# A nanobody on the helical face of a HigA antitoxin

The starting nanobody covered a mixed surface on a bacterial addiction module antidote protein of the HigA family. The target's M15, F20, P23, F24 and F70 offered greasy side chains, bordered by acidic E18 and E19, basic K77, and a stretch from D62 to P68 with accessible backbone.

Target sequence: MRLPTHRAPTSPGEMLKEEFLEPFELTQAELSRRMRVTPRVVNEICQGKRAITPRTAILLSDVLGTQPDFWLHCRLKWDLWHEYKRMKRKIA

Starting nanobody: QVKLEESGGGLVQAGGSLRLSCAASGRTDSIIYIGWFRQTPGKERELVAAIRSYRGITHYADSVKGRFTISRDNAKSTVYLQMNSLKPEDTAVYYCAAFASDDYYRYWGPGTQVTVSS

Folding the sequences together gives this model.
Amino acid sequence: MRLPTHRAPTSPGEMLKEEFLEPFELTQAELSRRMRVTPRVVNEICQGKRAITPRTAILLSDVLGTQPDFWLHCRLKWDLWHEYKRMKRKIA
Amino acid sequence: QVKLEESGGGLVQAGGSLRLSCAASGRTDSIIYIGWFRQTPGKERELVAAIRSYRGITHYADSVKGRFTISRDNAKSTVYLQMNSLKPEDTAVYYCAAFASDDYYRYWGPGTQVTVSS
């Protein structure tokens, strides 16, 4: 896993929308049905209002064919970048 | 970086078949999926078919299900699109694309023209 860069990484919600939903014509409603979660869960992840938990990361991976930890690494890069920015530290 | 090279496009009569190839090189270990998109003038690129590296999950657009088959040669990092029962509406530039996890980038090949005459 790479450390945060000067440029903000792709957020988990943006990643889900831009690389998995839009190209594959998969709606939030259909994704939530396949994951067996409420549509609110998927919608809030896409909006950046809900963090991806280990449980949700596994469910996403099962449906989308990613490695089990892909989503957690995406969240980690996002959270670290914002925390460095909030702490006003230089980002390598 | 990932580099993609397509081959196999051309002119074919309706009902015919073509096989497209996409050879991936570079940092291919990070590829999450490779797929085929197509584009006609004045329209956005649309996904045709994709295969995921993890578990080999495939996806097809409804317009090509039952006619097109995506497959992968793991030993050579090559992905194939077998296009059968071709129709004039399949005429488009076909682009290979790969999404890589180490830089979260979707890479594109230069495209190959497929023309299906009636």
């Amino acid at each position: 896993m790479r450390l945060p860069t000067h440029r903000a990484p792709t957020s988990p919600g943006e990643m889900l929308k831009e690389e998995f939903l839009e190209p594959f014509e998969l709606t939030q409603a259909e994704l939530s049905r396949r994951m067996r979660v409420t549509p609110r869960v998927v919608n809030e992840i896409c909006q950046g209002k809900r963090a991806i938990t280990p449980r949700t990361a596994i469910l996403l991976s099962d449906v989308l064919g990613t490695q089990p930890d892909f989503w957690l690494h995406c969240r980690l890069k996002w959270d670290l970048w914002h925390e460095y920015k909030r702490m006003k530290r230089k980002i390598a | 970086q990932v580099k993609l090279e397509e081959s196999g496009g051309g002119l074919v009569q309706a009902g015919g078949s073509l096989r497209l190839s996409c050879a991936a090189s570079g940092r291919t270990d990070s590829i999450i999926y490779i797929g085929w998109f197509r584009q006609t003038p004045g329209k956005e690129r649309e996904l045709v078919a994709a295969i995921r590296s993890y578990r080999g999950i495939t996806h097809y657009a409804d317009s090509v299900k039952g006619r097109f088959t995506i497959s992968r040669d793991n030993a050579k990092s090559t992905v194939y699109l077998q296009m059968n029962s071709l129709k004039p509406e399949d005429t488009a530039v076909y682009y290979c694309a790969a999404f890589a996890s180490d830089d979260y980038y979707r890479y594109w090949g230069p495209g190959t023209q497929v023309t299906v005459s009636s």

Numbering runs sequentially along each chain, not by an antibody scheme. Every structure and binding outcome here was computed, not measured. At each step, a script made replacements in the incumbent, the best design so far.

## The hydrophobic patch and its neighboring loop

Step 1 was R52M/Y104F. The binder's R52 had touched the target's F24 and hydrogen-bonded to the L64 backbone, while Y104 lay against M15, F70 and K77. Predicted affinity rose sharply, making this the incumbent. M52 met the target's F24, G65 and T66, and F104 added C74 to the old contacts. Shedding polar groups may have suited these greasy surroundings, though neither replacement was tested alone.

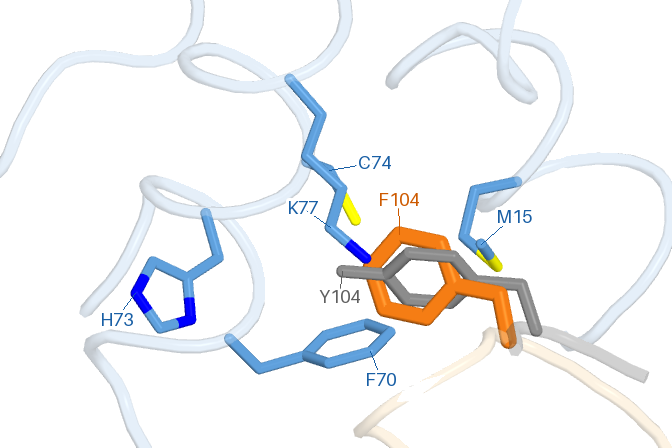
Y104F beside the target's M15, F70, C74 and K77, with the old side chain gray, the new one orange and target residues blue. In every panel, a dashed line is a polar contact in that particular model; only those that persist from model to model count as bonds in the text.

Step 2 made Y33H/Y54N/R55Q. Y33 had hydrogen-bonded to the target's E19, Y54 had rested on T66 through P68, and R55 had formed a salt bridge with D62. The variant was probably a weaker binder than the incumbent. Its pose shifted, and N54 and Q55 bonded to the target's backbone at G65 and D62, apparently without repaying the contacts lost.

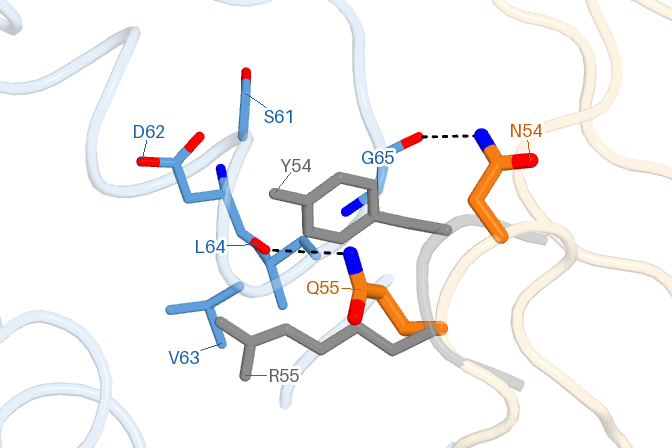
R55Q and Y54N near the target's S61 through G65, with the old binder laid onto the new pose.

Step 3 tried Y54Q/H59L/R106H, affecting Y54's loop contact, H59's bond to the target's L64 backbone and R106's salt bridge with E19. Modelled binding dropped steeply, and no reliable pose emerged. Giving up polar anchors on both sides of the site was a plausible cause.

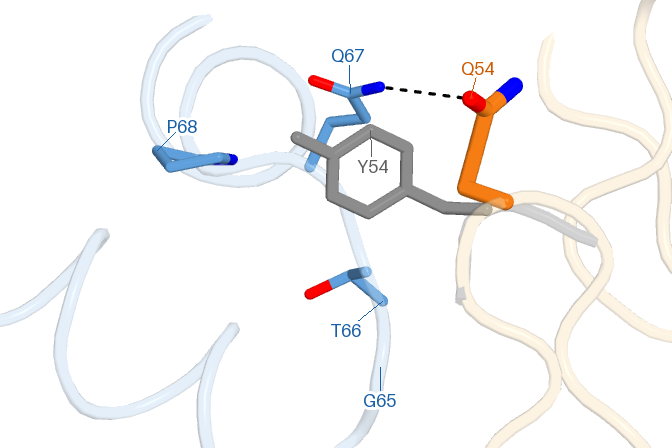
Y54Q beside the target's G65, T66, Q67 and P68.

Step 4 brought A50Y/F99R. A50 had sat against the target's F24, and F99 against M15, E19 and F70. Much of the predicted affinity was lost, and the binder could not be placed with confidence. Tyrosine may have crowded F24, while arginine put charge into a largely nonpolar patch.

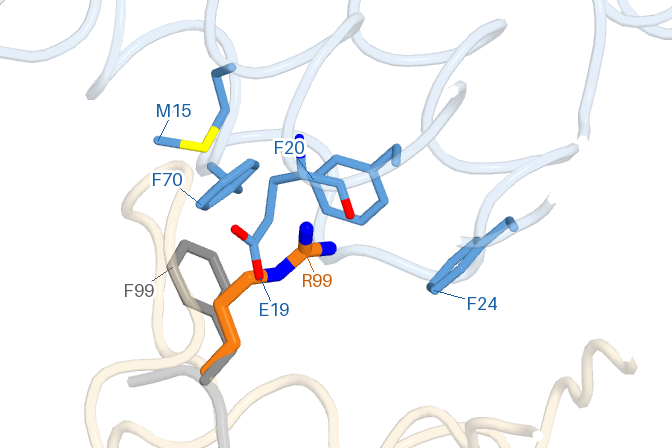
F99R among the target's M15, E19, F20, F24 and F70, with the variant laid onto the earlier pose.

Step 5 combined F99H/S101W/F104G. Both phenylalanines had contacted the target's M15 and F70, while S101 only brushed K77. This binder was expected to be weaker than the incumbent. H99 bonded to the target's E19 and W101 reached F70 and H73, but G104 merely grazed M15. The added tryptophan apparently could not replace the lost packing.

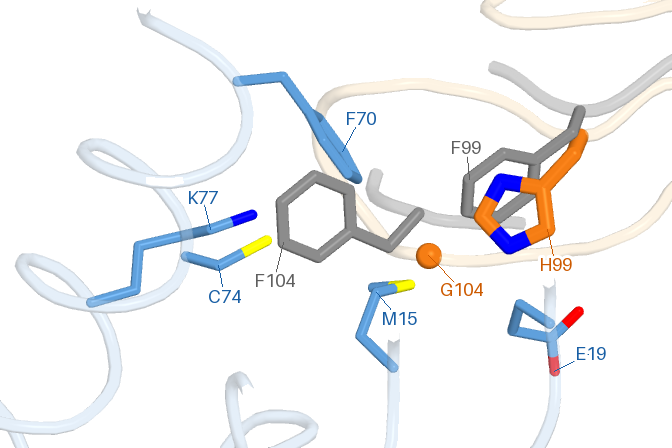
F104G and F99H near the target's M15, E19, F70, C74 and K77.

Step 6 introduced I32V/Y54S/F99L. I32 had touched the target's F70, Y54 the T66 loop, and F99 the patch around M15. Binding rose in the model, and this became the incumbent. V32 kept F70, S54 hardly touched the loop, and L99 traded F70 for F20. The binder's Y33 also reached F20, so smaller side chains may have allowed a closer fit.

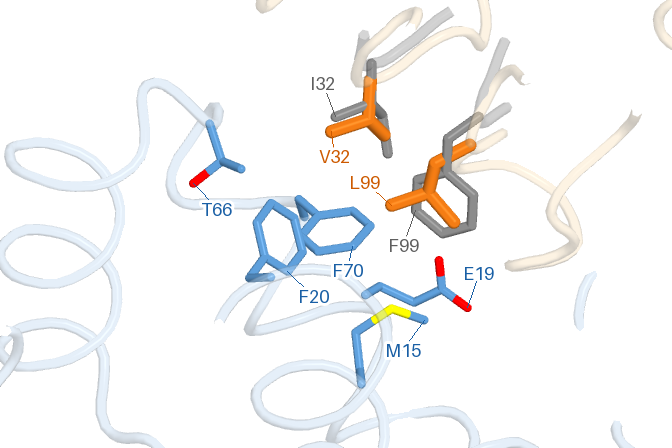
F99L and I32V near the target's M15, E19, F20, T66 and F70.

## The rim around the target's E19 and K77

Step 7 was I34M/D102G. I34 had no lasting target contact, and D102 only skimmed the target's R2 and K77. Predicted affinity fell. M34 made no steady contact either, G102 remained marginal, and the binder's Y33 lost the target's F20. These small differences did not clearly explain the result.

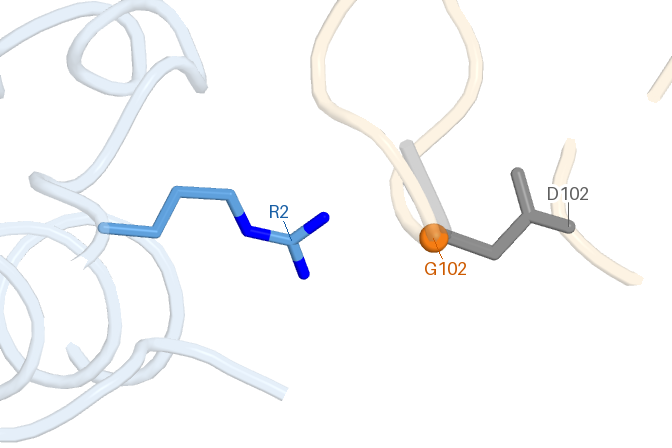
D102G near the target's R2.

Step 8 made Y33R/I57T. Y33 had bonded to the target's E19 backbone and leaned on F20 and F24, while I57 grazed G65. The variant probably bound about as well as the incumbent, which stayed. R33 added a salt bridge with E19, but the binder's A50 and M52 lost F24, and its E44 approached the like-charged E22 of the target. Gains and costs may have cancelled.

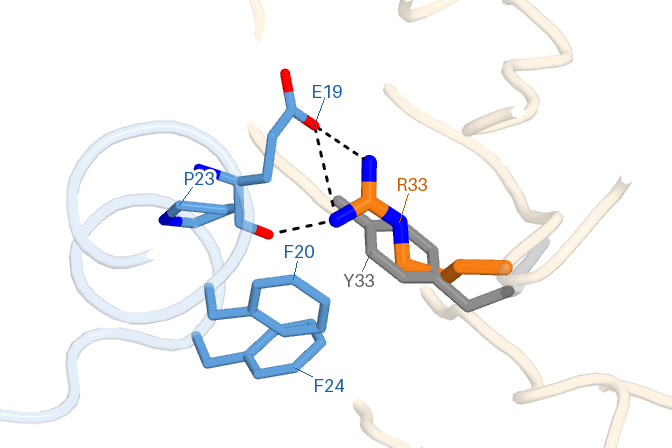
Y33R beside the target's E19, F20, P23 and F24.

Step 9 tried S54R/S101L/R106I. S54 had skimmed the target's G65 and Q67, S101 had touched F70, and R106 had held the E18 backbone and the charge of E19. Computed binding dropped heavily. R54 bonded to the target's T66 backbone and L101 kept F70, but I106 could only rest against E19. The missing salt bridge was a likely contributor.

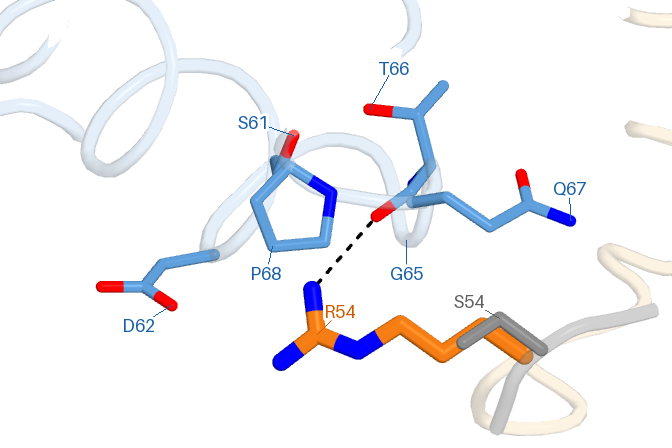
S54R beside the target's S61, D62 and G65 through P68.

Step 10 brought Y33I/L99F/F104V. Y33 and L99 had shared the target's E19 and F20, while F104 spanned M15, F70, H73, C74 and K77. Predicted affinity fell sharply, with no dependable pose. Isoleucine could not donate tyrosine's hydrogen bond, and valine was probably too short to stand in for the ring.

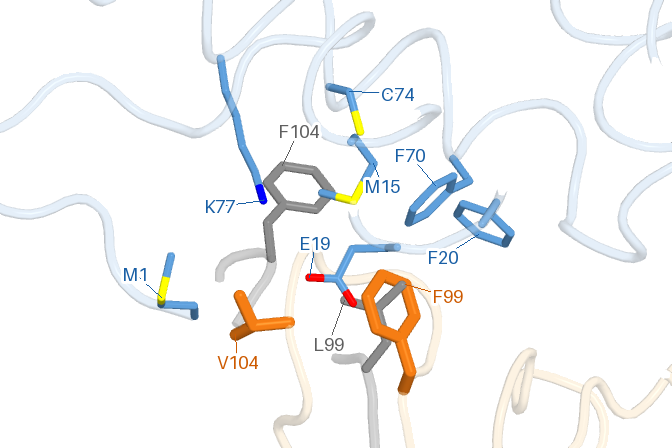
F104V and L99F near the target's M15, E19, F20, F70, C74 and K77.

Step 11 paired Y33P/S54A, changing Y33's contacts with the target's E19, F20 and F24 and S54's faint touch on the loop. The binder was expected to be far weaker, and its placement was uncertain. Proline offered E19 no hydrogen bond and may have distorted the binder's backbone.

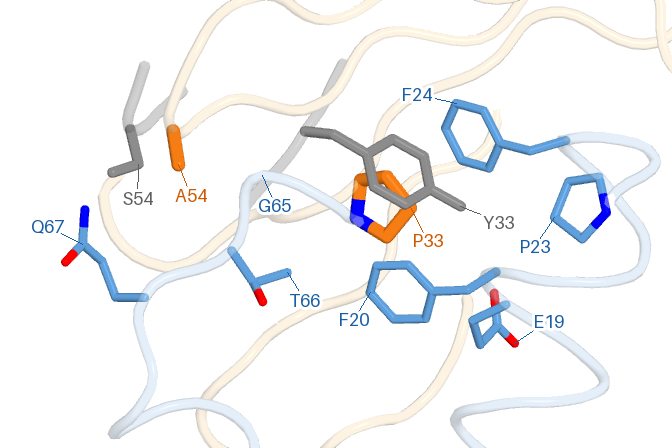
Y33P and S54A near the target's E19, F20, F24 and G65 through Q67.

Step 12 made R55Q/I57L/R106Y. R55 had bonded to the target's backbone at S61 and D62, I57 had grazed G65, and R106 had gripped E18 and E19. Modelled binding fell steeply, leaving no trustworthy pose. Removing both arginines probably weakened attraction to the site's acidic edges.

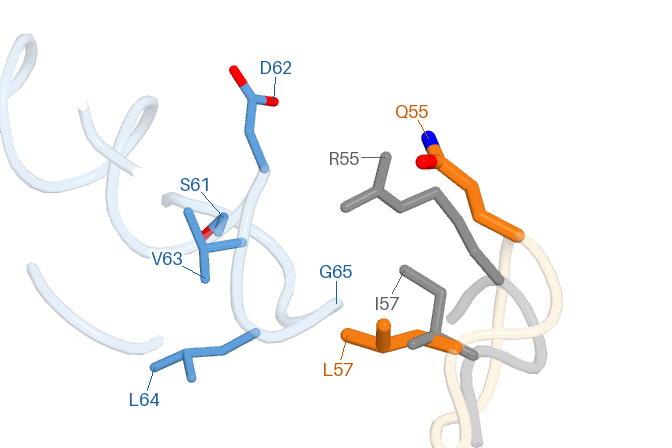
R55Q and I57L near the target's S61 through G65, with the variant laid onto the earlier pose.

Step 13 combined Y33R/S53T/D102G. Y33 had contacted the target's E19, F20 and F24, S53 had no steady partner, and D102 lay loosely by R2 and K77. Predicted affinity increased, and the variant became the incumbent. R33 formed a salt bridge with E19, the G102 backbone bonded to K77, and T53 stayed clear of the target. Y33R and D102G had appeared separately without a gain, so the benefit seemed to depend on their company.

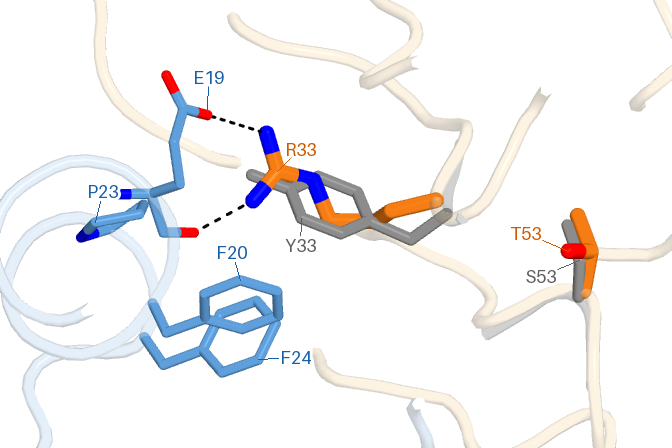
Y33R and S53T, with the target's E19, F20, P23 and F24.

## The target's F20, F24 and flanking contacts

Step 14 was S54Y/I57R/L99M. S54 had hydrogen-bonded to the target's Q67, I57 had brushed G65, and L99 had met M15, E19 and F20. The variant was probably weaker than the incumbent. Y54 covered the loop, R57 bonded to the target's D62 and V63 backbone, and M99 swapped F20 for F70. These contacts may not have offset losing the Q67 bond and the binder R55's bond to S61.

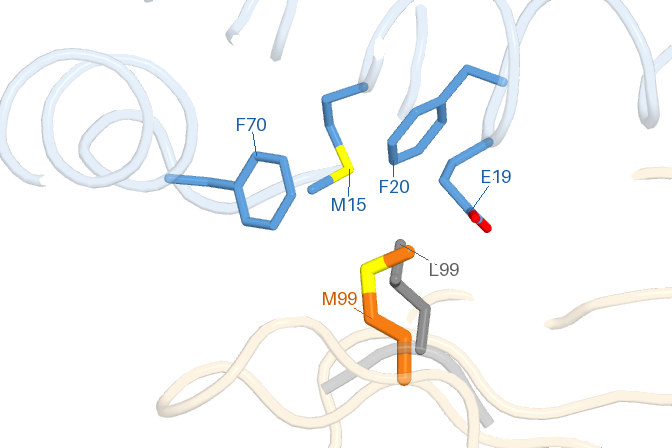
L99M among the target's M15, E19, F20 and F70.

Step 15 tried R33H/R55Y. R33 had formed the salt bridge with the target's E19, and R55 had bonded to the S61 backbone. Binding dropped sharply in the model. H33 kept a bond to the E19 backbone but no salt bridge, Y55 simply lay on G65, and G102 released K77. Packing on the target's F24 increased, apparently a poor trade for those polar links.

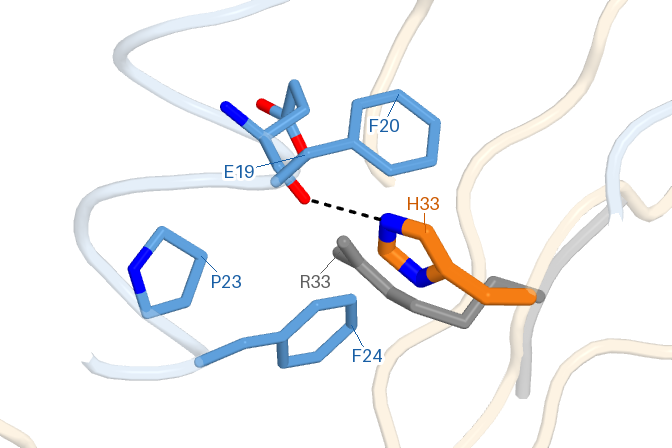
R33H beside the target's E19, F20, P23 and F24.

Step 16 introduced R33P/S54R/L99I. R33 had held the target's E19, S54 had bonded to Q67, and L99 had touched M15 and F20. Much predicted affinity was lost, and no convincing pose remained. Proline again removed polar contact with E19, although the other replacements could have contributed.

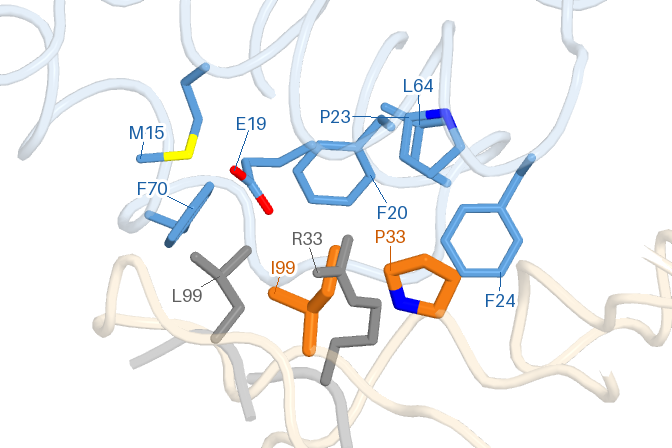
L99I and R33P near the target's M15, E19, F20, F24 and F70.

Step 17 made R55Y/L99F/F104W. R55 had bonded to the target's S61 backbone, while L99 and F104 flanked M15. The binder was expected to be far weaker and could not be reliably positioned. Phenylalanine had been tolerated at 99 earlier, but combining it with tryptophan at 104 may have overfilled the patch.

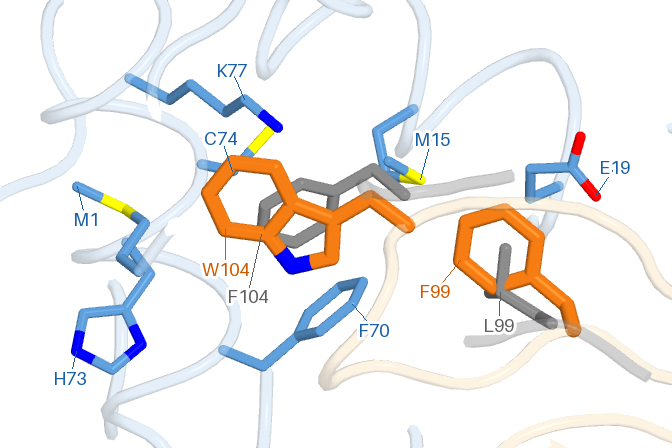
F104W and L99F near the target's M15, E19, F70, H73, C74 and K77.

Step 18 paired R33T/S101W. R33 had engaged the target's E19 and F24, while S101 scarcely touched F70. Computed binding fell heavily, without a credible pose. Threonine lacked arginine's reach and charge, and tryptophan's bulk may have added to the difficulty.

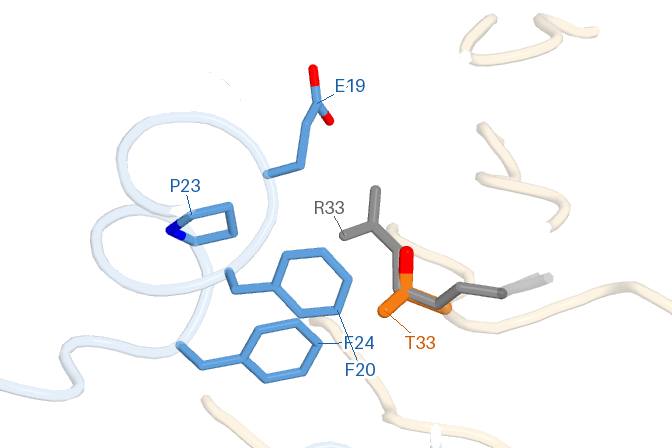
R33T beside the target's E19, F20, P23 and F24.

Step 19 brought V32I/M52R/F104Y. V32 had touched the target's F70, M52 had met F20 and G65, and F104 had spanned M15, F70 and the H73 to K77 stretch. Predicted affinity dropped steeply, and the pose was unresolved. All three restored starting residues, including those replaced in step 1, consistent with a preference for nonpolar side chains at 52, 104 or both.

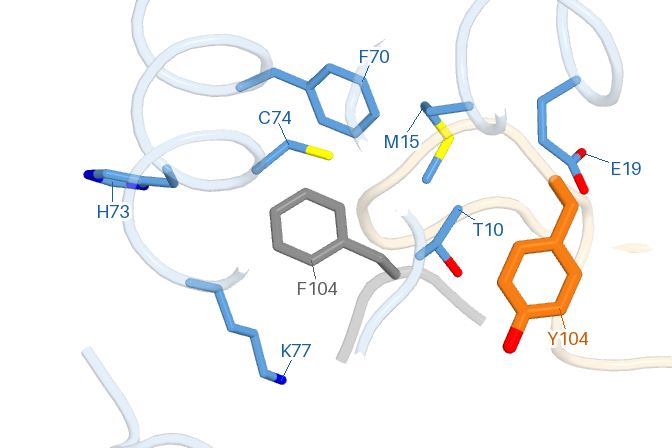
F104Y near the target's M15, F70, H73, C74 and K77, with the variant laid onto the earlier pose.

## The whole interface

The best design came from step 13 and carried I32V/Y33R/R52M/S53T/Y54S/F99L/D102G/Y104F. It was predicted to bind far better than the start, with a confidently modelled interface.

Final nanobody: QVKLEESGGGLVQAGGSLRLSCAASGRTDSIVRIGWFRQTPGKERELVAAIMTSRGITHYADSVKGRFTISRDNAKSTVYLQMNSLKPEDTAVYYCAALASGDFYRYWGPGTQVTVSS

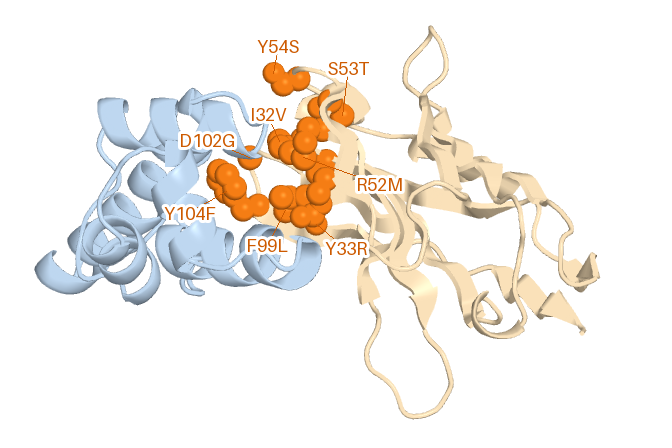
The final complex, with the target pale blue, the binder pale orange and side chains that differ from the start as orange spheres.

The predictions favored a nonpolar center of moderate bulk: binder F104 against the target's M15, F70 and C74, L99 against M15 and F20, M52 against F20, and V32 against F70. The binder's framework residues F37 and L47 covered the target's P23, with L47 and H59 on F24.

Around that center, they favored binder arginines at 33 and 106 for the target's E19, though tyrosine also served at 33. Hydrogen bonds from binder S54, R55 and the G102 backbone reached the target's Q67, S61 and K77.

They disfavored designs that removed R106 or R55, put proline or a short branched residue at 33, placed charge at 99, or moved away from phenylalanine at 104. Because replacements always came in groups, these preferences remain inferences about combinations.